Biochemist: The starting design is an antibody Fv against a bacterial plasmid maintenance system killer protein.

The target is: MIKNFACKETEKIFNRRISLKLPRDIQKTARRKLEILEGAEILMDLRIPPNNHLEKLSKDRNGQYSIRINDQWRICFEWRGGDAYNVEIVDYH

The Fv is: VH: QVQLVQSGAEVKKPGASVKVSCKASGYTFTSAADNWMRQAPGQGLEWMGWILIISGYPTYADKFQGRVTFTLDTSISTAYMELSRLRSDDTAVYYCARWPLGEDGIVKGLSIWGQGTLVTVSS VL: DVVMTQSPLSLPVTLGQPASISCRSSQSLLDSQGKNYLHWYLQKPGQSPQLLIYLASNRFSGVPDRFSGSGSGTDFTLKISRVEAEDVGVYYCMQNYDEALTFGQGTKLEIK

The predicted pose of the binder on its target:
Amino acid sequence: MIKNFACKETEKIFNRRISLKLPRDIQKTARRKLEILEGAEILMDLRIPPNNHLEKLSKDRNGQYSIRINDQWRICFEWRGGDAYNVEIVDYH
Amino acid sequence: QVQLVQSGAEVKKPGASVKVSCKASGYTFTSAADNWMRQAPGQGLEWMGWILIISGYPTYADKFQGRVTFTLDTSISTAYMELSRLRSDDTAVYYCARWPLGEDGIVKGLSIWGQGTLVTVSS
Amino acid sequence: DVVMTQSPLSLPVTLGQPASISCRSSQSLLDSQGKNYLHWYLQKPGQSPQLLIYLASNRFSGVPDRFSGSGSGTDFTLKISRVEAEDVGVYYCMQNYDEALTFGQGTKLEIK
């Protein structure tokens, strides 16, 4: 389950509202990825589909994970006890 | 051997609903998704969506959103696909296929398929 | 959705001769780890699809070594070095890189 968000725009998209600050063309996919994250009970659930590219992050985001929206955008989060924390849509380029 | 066994063929009238079952036996993988495809007579394969086995969380292809529902009964290792408001162009063989995770955690495509369920929609 | 385009759609082949099937995707299927999320299936007459090749080039268990896959990114090829009678059927490429799985149109291989 998603327990909280690190940004308001991500929370808007999860709640089926349109963000005026994020690209319109990623928001449908981002919402579906957020729903997958909400439905996951174990971290390994996030390997499906493979284009999630579940990745453990390092450096500036050490201790976080990401799943991909596309080549440029990711959803970053912390995973503890079957729940996702500080969920954020991030520009990774 | 890991097998997916689907329910038998069905004949339906336009406007009805159909519910196809897909029972897994011998399957030992966790964190799998059950995928649903269909194939109209003489046509190619069309993906309808999937359901995550552990959580029961469904994802629907846009074309079927609002007409299809995926469910699970984990106590009998069975997935279900229900398609409502049937039309004659829904006549197809419906397949379930499972997404196994290997020991190394790499997903290796849809390697396990059910035998298919013919659904005929006619007046 | 990712569009998968196969060619040819019909492939008559003489027994014992090689066969080649092309699949092109509308976007790259290659991830940052060098994996191509492209798979090949054979559907024999009256049967369910069966997996032949996964991740572009890996033969699935029990698949004869006369089948091979190659390619990367957007262009992929399935080759059969010597066609046998049991190879008759429809061949599909499928991508699972995107969350919406898509198949090519199919290539019908038949013995002429």
């Amino acid at each position: 389950m998603i327990k909280n968000f690190a940004c308001k725009e991500t929370e808007k998209i999860f709640n089926r509202r349109i963000s005026l600050k994020l690209p319109r063309d990623i928001q449908k996919t981002a919402r579906r990825k957020l729903e997958i994250l909400e439905g996951a009970e174990i971290l390994m659930d996030l390997r499906i589909p493979p284009n999630n590219h579940l990745e453990k992050l390092s450096k500036d985001r050490n201790g976080q994970y990401s799943i991909r929206i596309n080549d440029q955008w990711r959803i970053c989060f912390e995973w503890r006890g079957g729940d996702a924390y500080n969920v954020e849509i991030v520009d990774y380029h | 051997q890991v097998q997916l066994v689907q329910s038998g063929a069905e004949v339906k009238k336009p406007g009805a609903s159909v519910k196809v079952s897909c029972k897994a036996s011998g399957y030992t993988f966790t964190s799998a998704a059950d995928n649903w495809m269909r194939q109209a007579p003489g046509q190619g394969l069309e993906w309808m969506g999937w359901i995550l086995i552990i959580s029961g969380y469904p994802t629907y292809a846009d074309k079927f959103q609002g007409r299809v529902t995926f469910t699970l009964d984990t106590s009998i290792s069975t997935a279900y696909m229900e398609l409502s408001r049937l039309r004659s162009d829904d006549t197809a063989v419906y397949y379930c296929a499972r997404w196994p995770l290997g020991e190394d955690g790499i997903v290796k495509g849809l390697s396990i398929w059910g035998q298919g369920t013919l659904v005929t929609v006619s007046s | 959705d990712v569009v998968m385009t196969q060619s040819p759609l019909s492939l008559p082949v003489t027994l014992g001769q090689p066969a080649s099937i092309s699949c092109r995707s509308s976007q790259s299927l290659l991830d940052s780890q060098g994996k191509n999320y492209l798979h090949w299936y054979l559907q024999k007459p009256g049967q369910s699809p069966q997996l032949l090749i996964y991740l572009a080039s890996n033969r699935f268990s029990g698949v004869p070594d006369r089948f091979s896959g190659s390619g990367s990114g957007t262009d992929f090829t399935l080759k059969i070095s010597r066609v046998e009678a049991e190879d008759v059927g429809v061949y599909y490429c499928m991508q699972n890189y995107d969350e919406a799985l898509t198949f090519g149109q199919g290539t019908k291989l038949e013995i002429k």

How does it sit?

Structural biologist: All structures and binding outcomes here come from computation, not experiment. With each chain numbered sequentially, the Fv surrounds a target stretch from Arg47 to His53. Heavy-chain Trp50 and Leu52 cover target Ile48, while heavy-chain Trp99 and light-chain Tyr37 and Asn96 gather around target Pro50. Light-chain Glu99 forms salt bridges with target Arg32 and Lys33. This design is our reference until a variant outperforms it.

Biochemist: What does heavy-chain G105Y do?

Structural biologist: Gly105, in CDR-H3, hydrogen-bonds through its backbone to target Arg47. With tyrosine, computed binding goes down. The variant's placement is too uncertain to read contacts from, so crowding or a changed loop shape is only a guess.

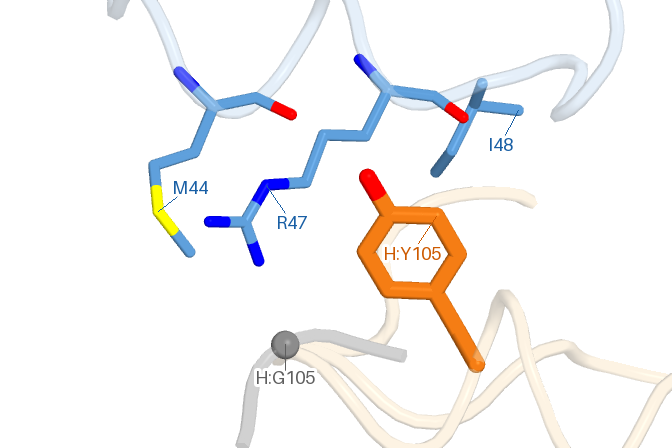
Heavy-chain G105Y overlaid on the reference pose, with the old residue gray, the new orange, and target Met44, Arg47 and Ile48 blue. Throughout, dashed lines are the polar contacts of just the one model drawn; only those that persist from model to model count as bonds in the text.

Biochemist: And light-chain Y97K?

Structural biologist: Tyr97, in CDR-L3, lies against target Asn51 and His53 and shares a backbone hydrogen bond with that asparagine. Predicted affinity decreases. No reliable pose emerges, but a flexible, charged lysine may be a poor substitute for a flat ring beside the histidine.

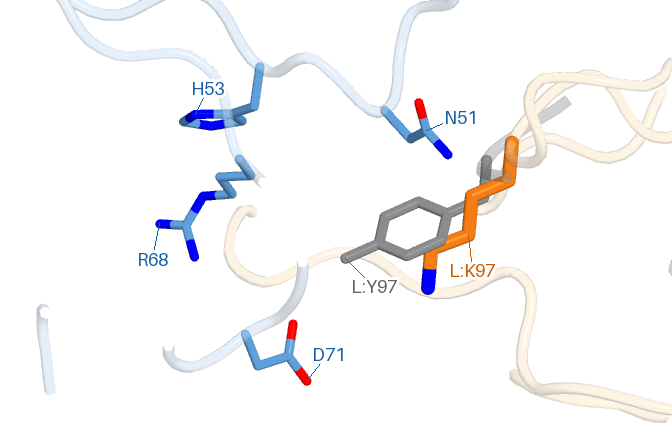
Light-chain Y97K with target Asn51, His53, Arg68 and Asp71.

Biochemist: What about heavy-chain S55T?

Structural biologist: Ser55, in CDR-H2, rests against target Glu41. The modelled interaction gets much weaker. Threonine's extra methyl group might not fit this turn, although without a dependable pose the cause stays open.

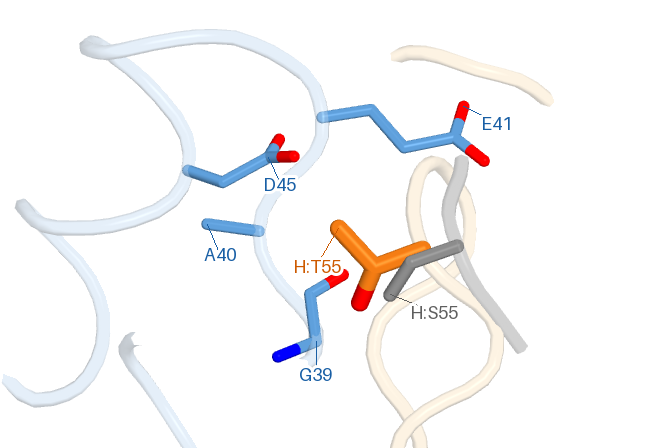
Heavy-chain S55T overlaid on the reference pose, with target Gly39, Ala40, Glu41 and Asp45.

Biochemist: How does light-chain D31S fare?

Structural biologist: Asp31, in CDR-L1, only grazes target His53. Computed binding goes down. The new contacts cannot be assigned with confidence; perhaps the negative charge matters more than that small contact suggests.

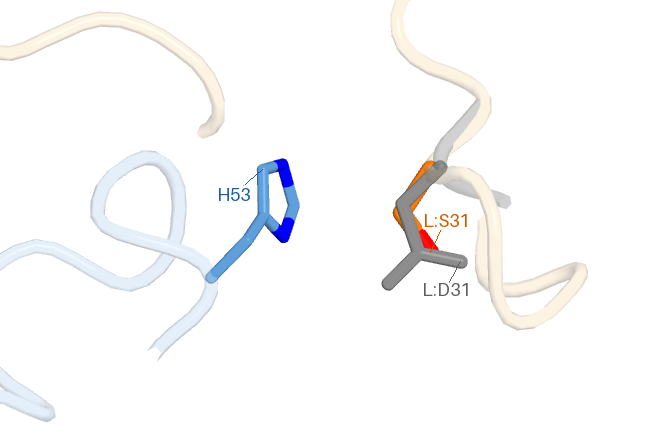
Light-chain D31S with target His53.

Biochemist: What happens with heavy-chain W50Q?

Structural biologist: Trp50, in CDR-H2, covers target Ile48 and Pro49. Predicted affinity stays about the same. Glutamine keeps only the proline contact, which suggests the large ring is dispensable here. The reference retains tryptophan.

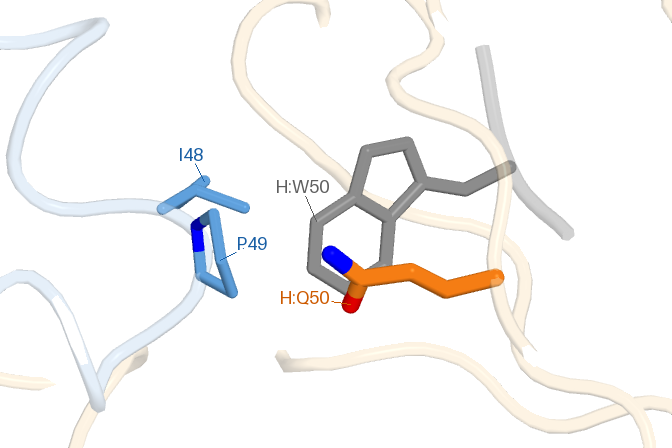
Heavy-chain W50Q with target Ile48 and Pro49.

Biochemist: And heavy-chain Y57F?

Structural biologist: Tyr57, also in CDR-H2, leans on a target helix at Glu35 and Gly39. The modelled interaction is essentially unchanged. Phenylalanine meets target Glu35 and Ile36, and heavy-chain Trp99 reaches target Ile48. The hydroxyl seems to contribute little, and the mutation is not kept.

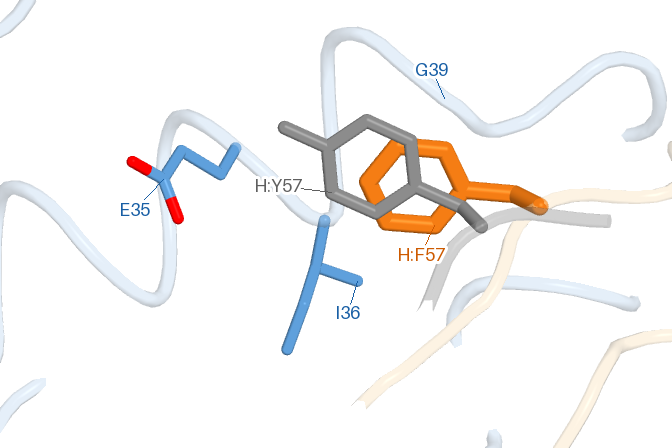
Heavy-chain Y57F with target Glu35, Ile36 and Gly39.

Biochemist: What comes of heavy-chain L101H?

Structural biologist: Leu101, in CDR-H3, brushes target Met44. Computed binding holds roughly level, so leucine stays. Histidine touches the methionine just as lightly. Heavy-chain Leu52 and Trp99 gain contacts with target Asp45 and Ile48, respectively, while heavy-chain Ile54 leaves target Glu41, and these shifts may cancel.

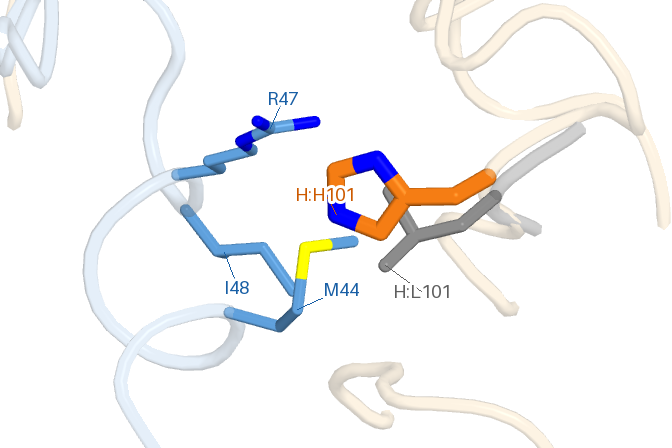
Heavy-chain L101H with target Met44, Arg47 and Ile48.

Biochemist: What about light-chain N96D?

Structural biologist: Asn96, in CDR-L3, sits against target Pro50. Predicted affinity increases greatly, and this variant becomes the reference. Aspartate keeps that contact, and the gains appear elsewhere. Heavy-chain Trp99 meets target Ile48, light-chain Gln33 hydrogen-bonds to the backbone of target Leu54, and light-chain Tyr97 hydrogen-bonds to target Asp71. Aspartate is nearly the same shape as asparagine, so its charge or altered hydrogen bonding may settle the surrounding loops into a better fit.

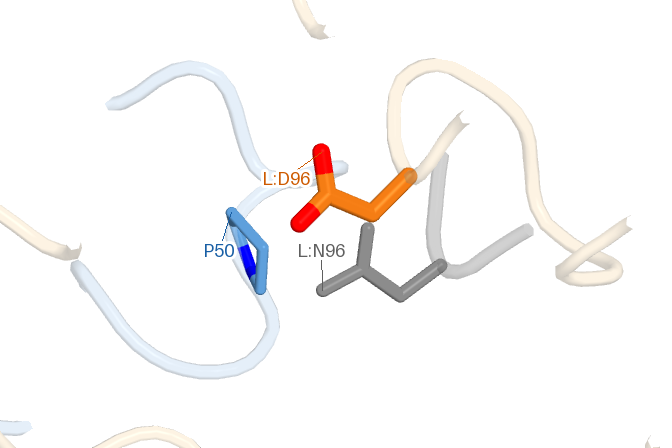
Light-chain N96D with target Pro50.

Biochemist: On that background, what does heavy-chain I54L do?

Structural biologist: Ile54, in CDR-H2, contacts target Glu41. There is little change in computed binding, and the reference stands. Leucine touches both Glu41 and Asp45 on the target, but light-chain Glu99 loses its salt bridge to target Lys33, possibly offsetting the added packing.

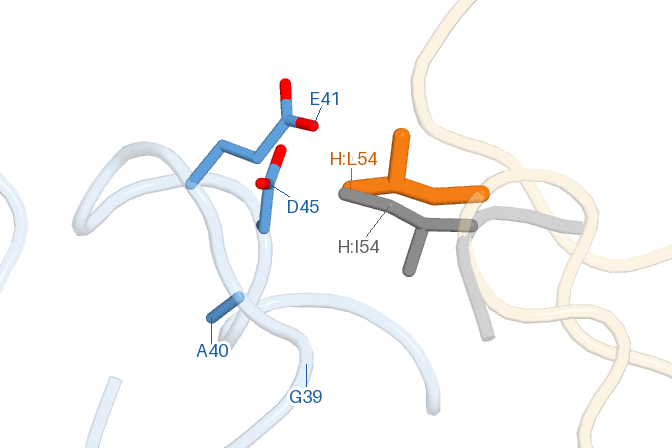
Heavy-chain I54L with target Gly39, Ala40, Glu41 and Asp45.

Biochemist: And light-chain Y97T?

Structural biologist: Tyr97 now lies against target His53, Arg68 and Asp71, hydrogen-bonding to the aspartate and, through its backbone, to the histidine. The modelled interaction gets far weaker. Threonine is left with a hydrogen bond to His53. It is probably too short to span the surface the ring covers.

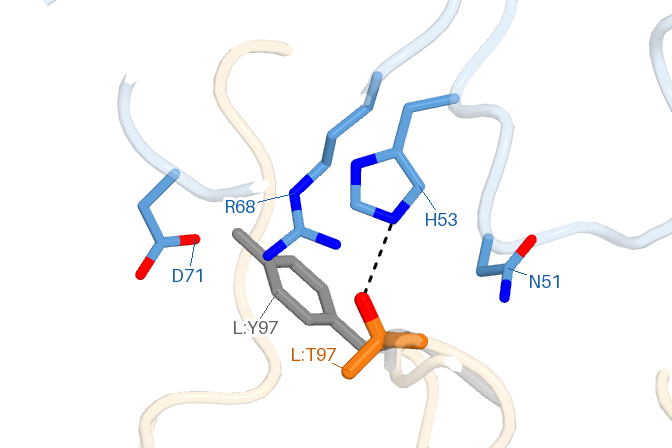
Light-chain Y97T with target Asn51, His53, Arg68 and Asp71.

Biochemist: How does light-chain Y37L fare?

Structural biologist: Tyr37, in CDR-L1, touches target Pro50 and His53. Predicted affinity decreases. Leucine holds the proline but misses the histidine, and light-chain Gln33 loses its packing against target Glu55. Hydrophobicity alone seems insufficient; reaching both residues may take an aromatic ring.

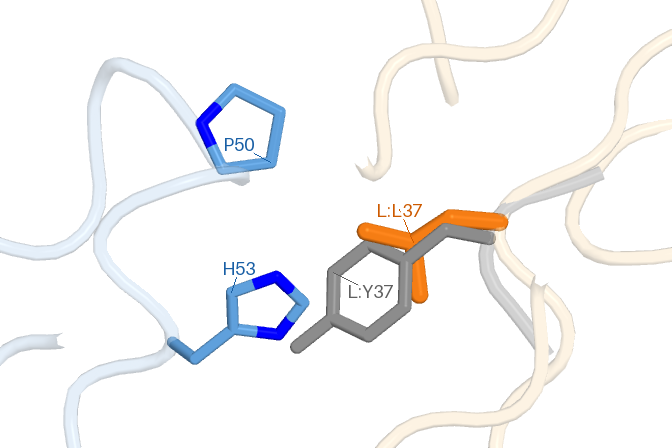
Light-chain Y37L with target Pro50 and His53.

Biochemist: What about heavy-chain Y57V together with light-chain Y37F?

Structural biologist: In the reference, heavy-chain Tyr57 rests on target Arg32 and Glu35, and light-chain Tyr37 bridges target Pro50 and His53. Computed binding goes up, and both mutations join the reference. Phenylalanine keeps both ring contacts, valine only skims Glu35, and light-chain Tyr97 loses its packing against target Asp71. This fits light-chain position 37 needing the ring but not the hydroxyl. The contacts do not explain the gain, however, and neither mutation can be credited alone.

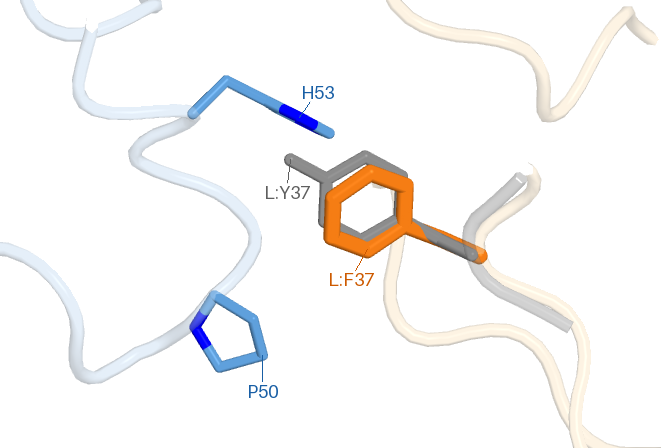
Light-chain Y37F with target Pro50 and His53.

Biochemist: And heavy-chain G105F with light-chain Y97W?

Structural biologist: Heavy-chain Gly105 now hardly reaches target Arg47. Light-chain Tyr97 lies against target His53 and Arg68 and retains its hydrogen bonds. Predicted affinity is about level, so neither is carried forward. Phenylalanine meets target Met44, and tryptophan keeps the packing and backbone bond with His53. Meanwhile, heavy-chain Val107 leaves target Pro50, and light-chain Ser32 and Gln33 lose their hydrogen bonds to target Glu55 and Leu54. Gains and losses may balance, but the separate effects are unknown.

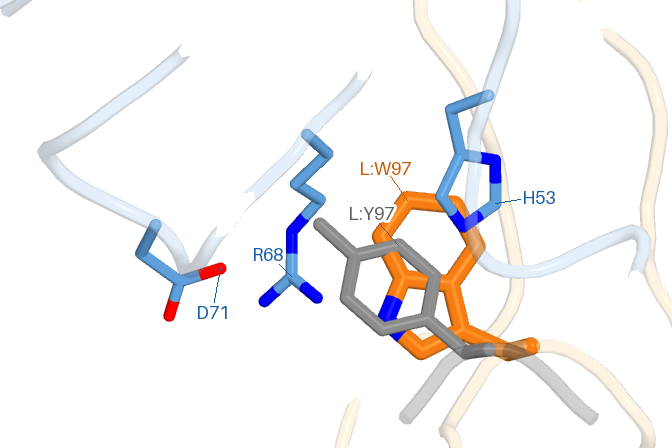
Light-chain Y97W with target His53, Arg68 and Asp71.

Biochemist: What does light-chain D31R do?

Structural biologist: Asp31 still makes only glancing contact with target His53. Computed binding goes down sharply. Arginine lies against His53 and forms a salt bridge with target Asp71, but it also presses a positive charge against target Arg68. Light-chain Asp98 loses its salt bridge to that arginine, and light-chain Ser32 and Gln33 lose their hydrogen bonds to the target. Repulsion is a likely cause. Together with the serine variant, this suggests a preference for negative charge here.

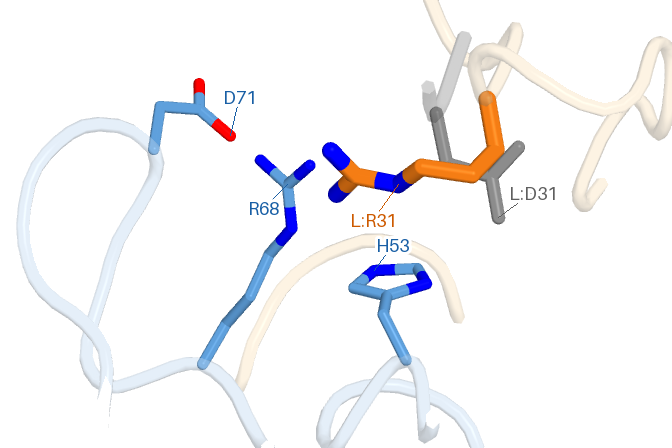
Light-chain D31R with target His53, Arg68 and Asp71.

Biochemist: What about light-chain L101V?

Structural biologist: This Leu101, in CDR-L3, has no consistent contact with the target. The modelled interaction gets stronger, and the variant becomes the reference. Valine makes no lasting contact either, but heavy-chain Val107 now reaches target Ile48. The effect is presumably indirect, with the smaller side chain letting neighboring loops shift.

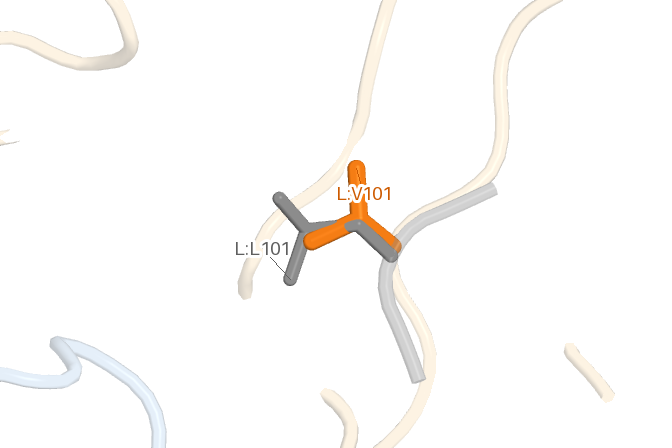
Close-up of light-chain L101V.

Biochemist: Which design comes out best overall?

Structural biologist: The one carrying heavy-chain Y57V and light-chain Y37F, N96D and L101V. Its predicted affinity is far above the starting design's, and its interface is modelled with confidence.

Its sequence is: VH: QVQLVQSGAEVKKPGASVKVSCKASGYTFTSAADNWMRQAPGQGLEWMGWILIISGVPTYADKFQGRVTFTLDTSISTAYMELSRLRSDDTAVYYCARWPLGEDGIVKGLSIWGQGTLVTVSS VL: DVVMTQSPLSLPVTLGQPASISCRSSQSLLDSQGKNFLHWYLQKPGQSPQLLIYLASNRFSGVPDRFSGSGSGTDFTLKISRVEAEDVGVYYCMQDYDEAVTFGQGTKLEIK

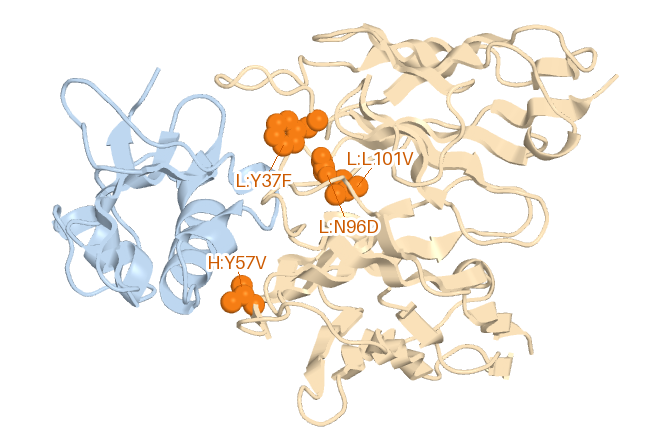
The final complex, with the target pale blue, the binder pale orange and side chains that differ from the start as orange spheres.

Biochemist: So what does this target want from a binder?

Structural biologist: The predictions favor hydrophobic cover over target Ile48, Pro49 and Pro50, supplied chiefly by heavy-chain Trp99 and Val107, with help from Leu52. Beside target His53, they favor aromatic rings at light-chain positions 37 and 97.

Around that core, they favor an acidic light chain. Its Asp96, against target Pro50, gives the largest gain from a single mutation, and its Asp31 hydrogen-bonds to target His53. Light-chain Asp98 pairs with target Arg68, and light-chain Glu99 with target Arg32, Lys33 and Arg68. Light-chain Ser32 and Gln33 add hydrogen bonds to target Glu55 and the Leu54 backbone. Away from direct contact, valine is preferred to leucine at light-chain position 101.

Heavy-chain positions 50, 54, 57 and 101 tolerate the substitutions tried. The predictions argue against threonine at heavy-chain 55 and tyrosine at heavy-chain 105, although phenylalanine at 105 is tolerated in a paired variant. In the light chain, they disfavor leucine at 37, lysine or threonine at 97, and serine or especially arginine at 31, where a positive charge would face target Arg68.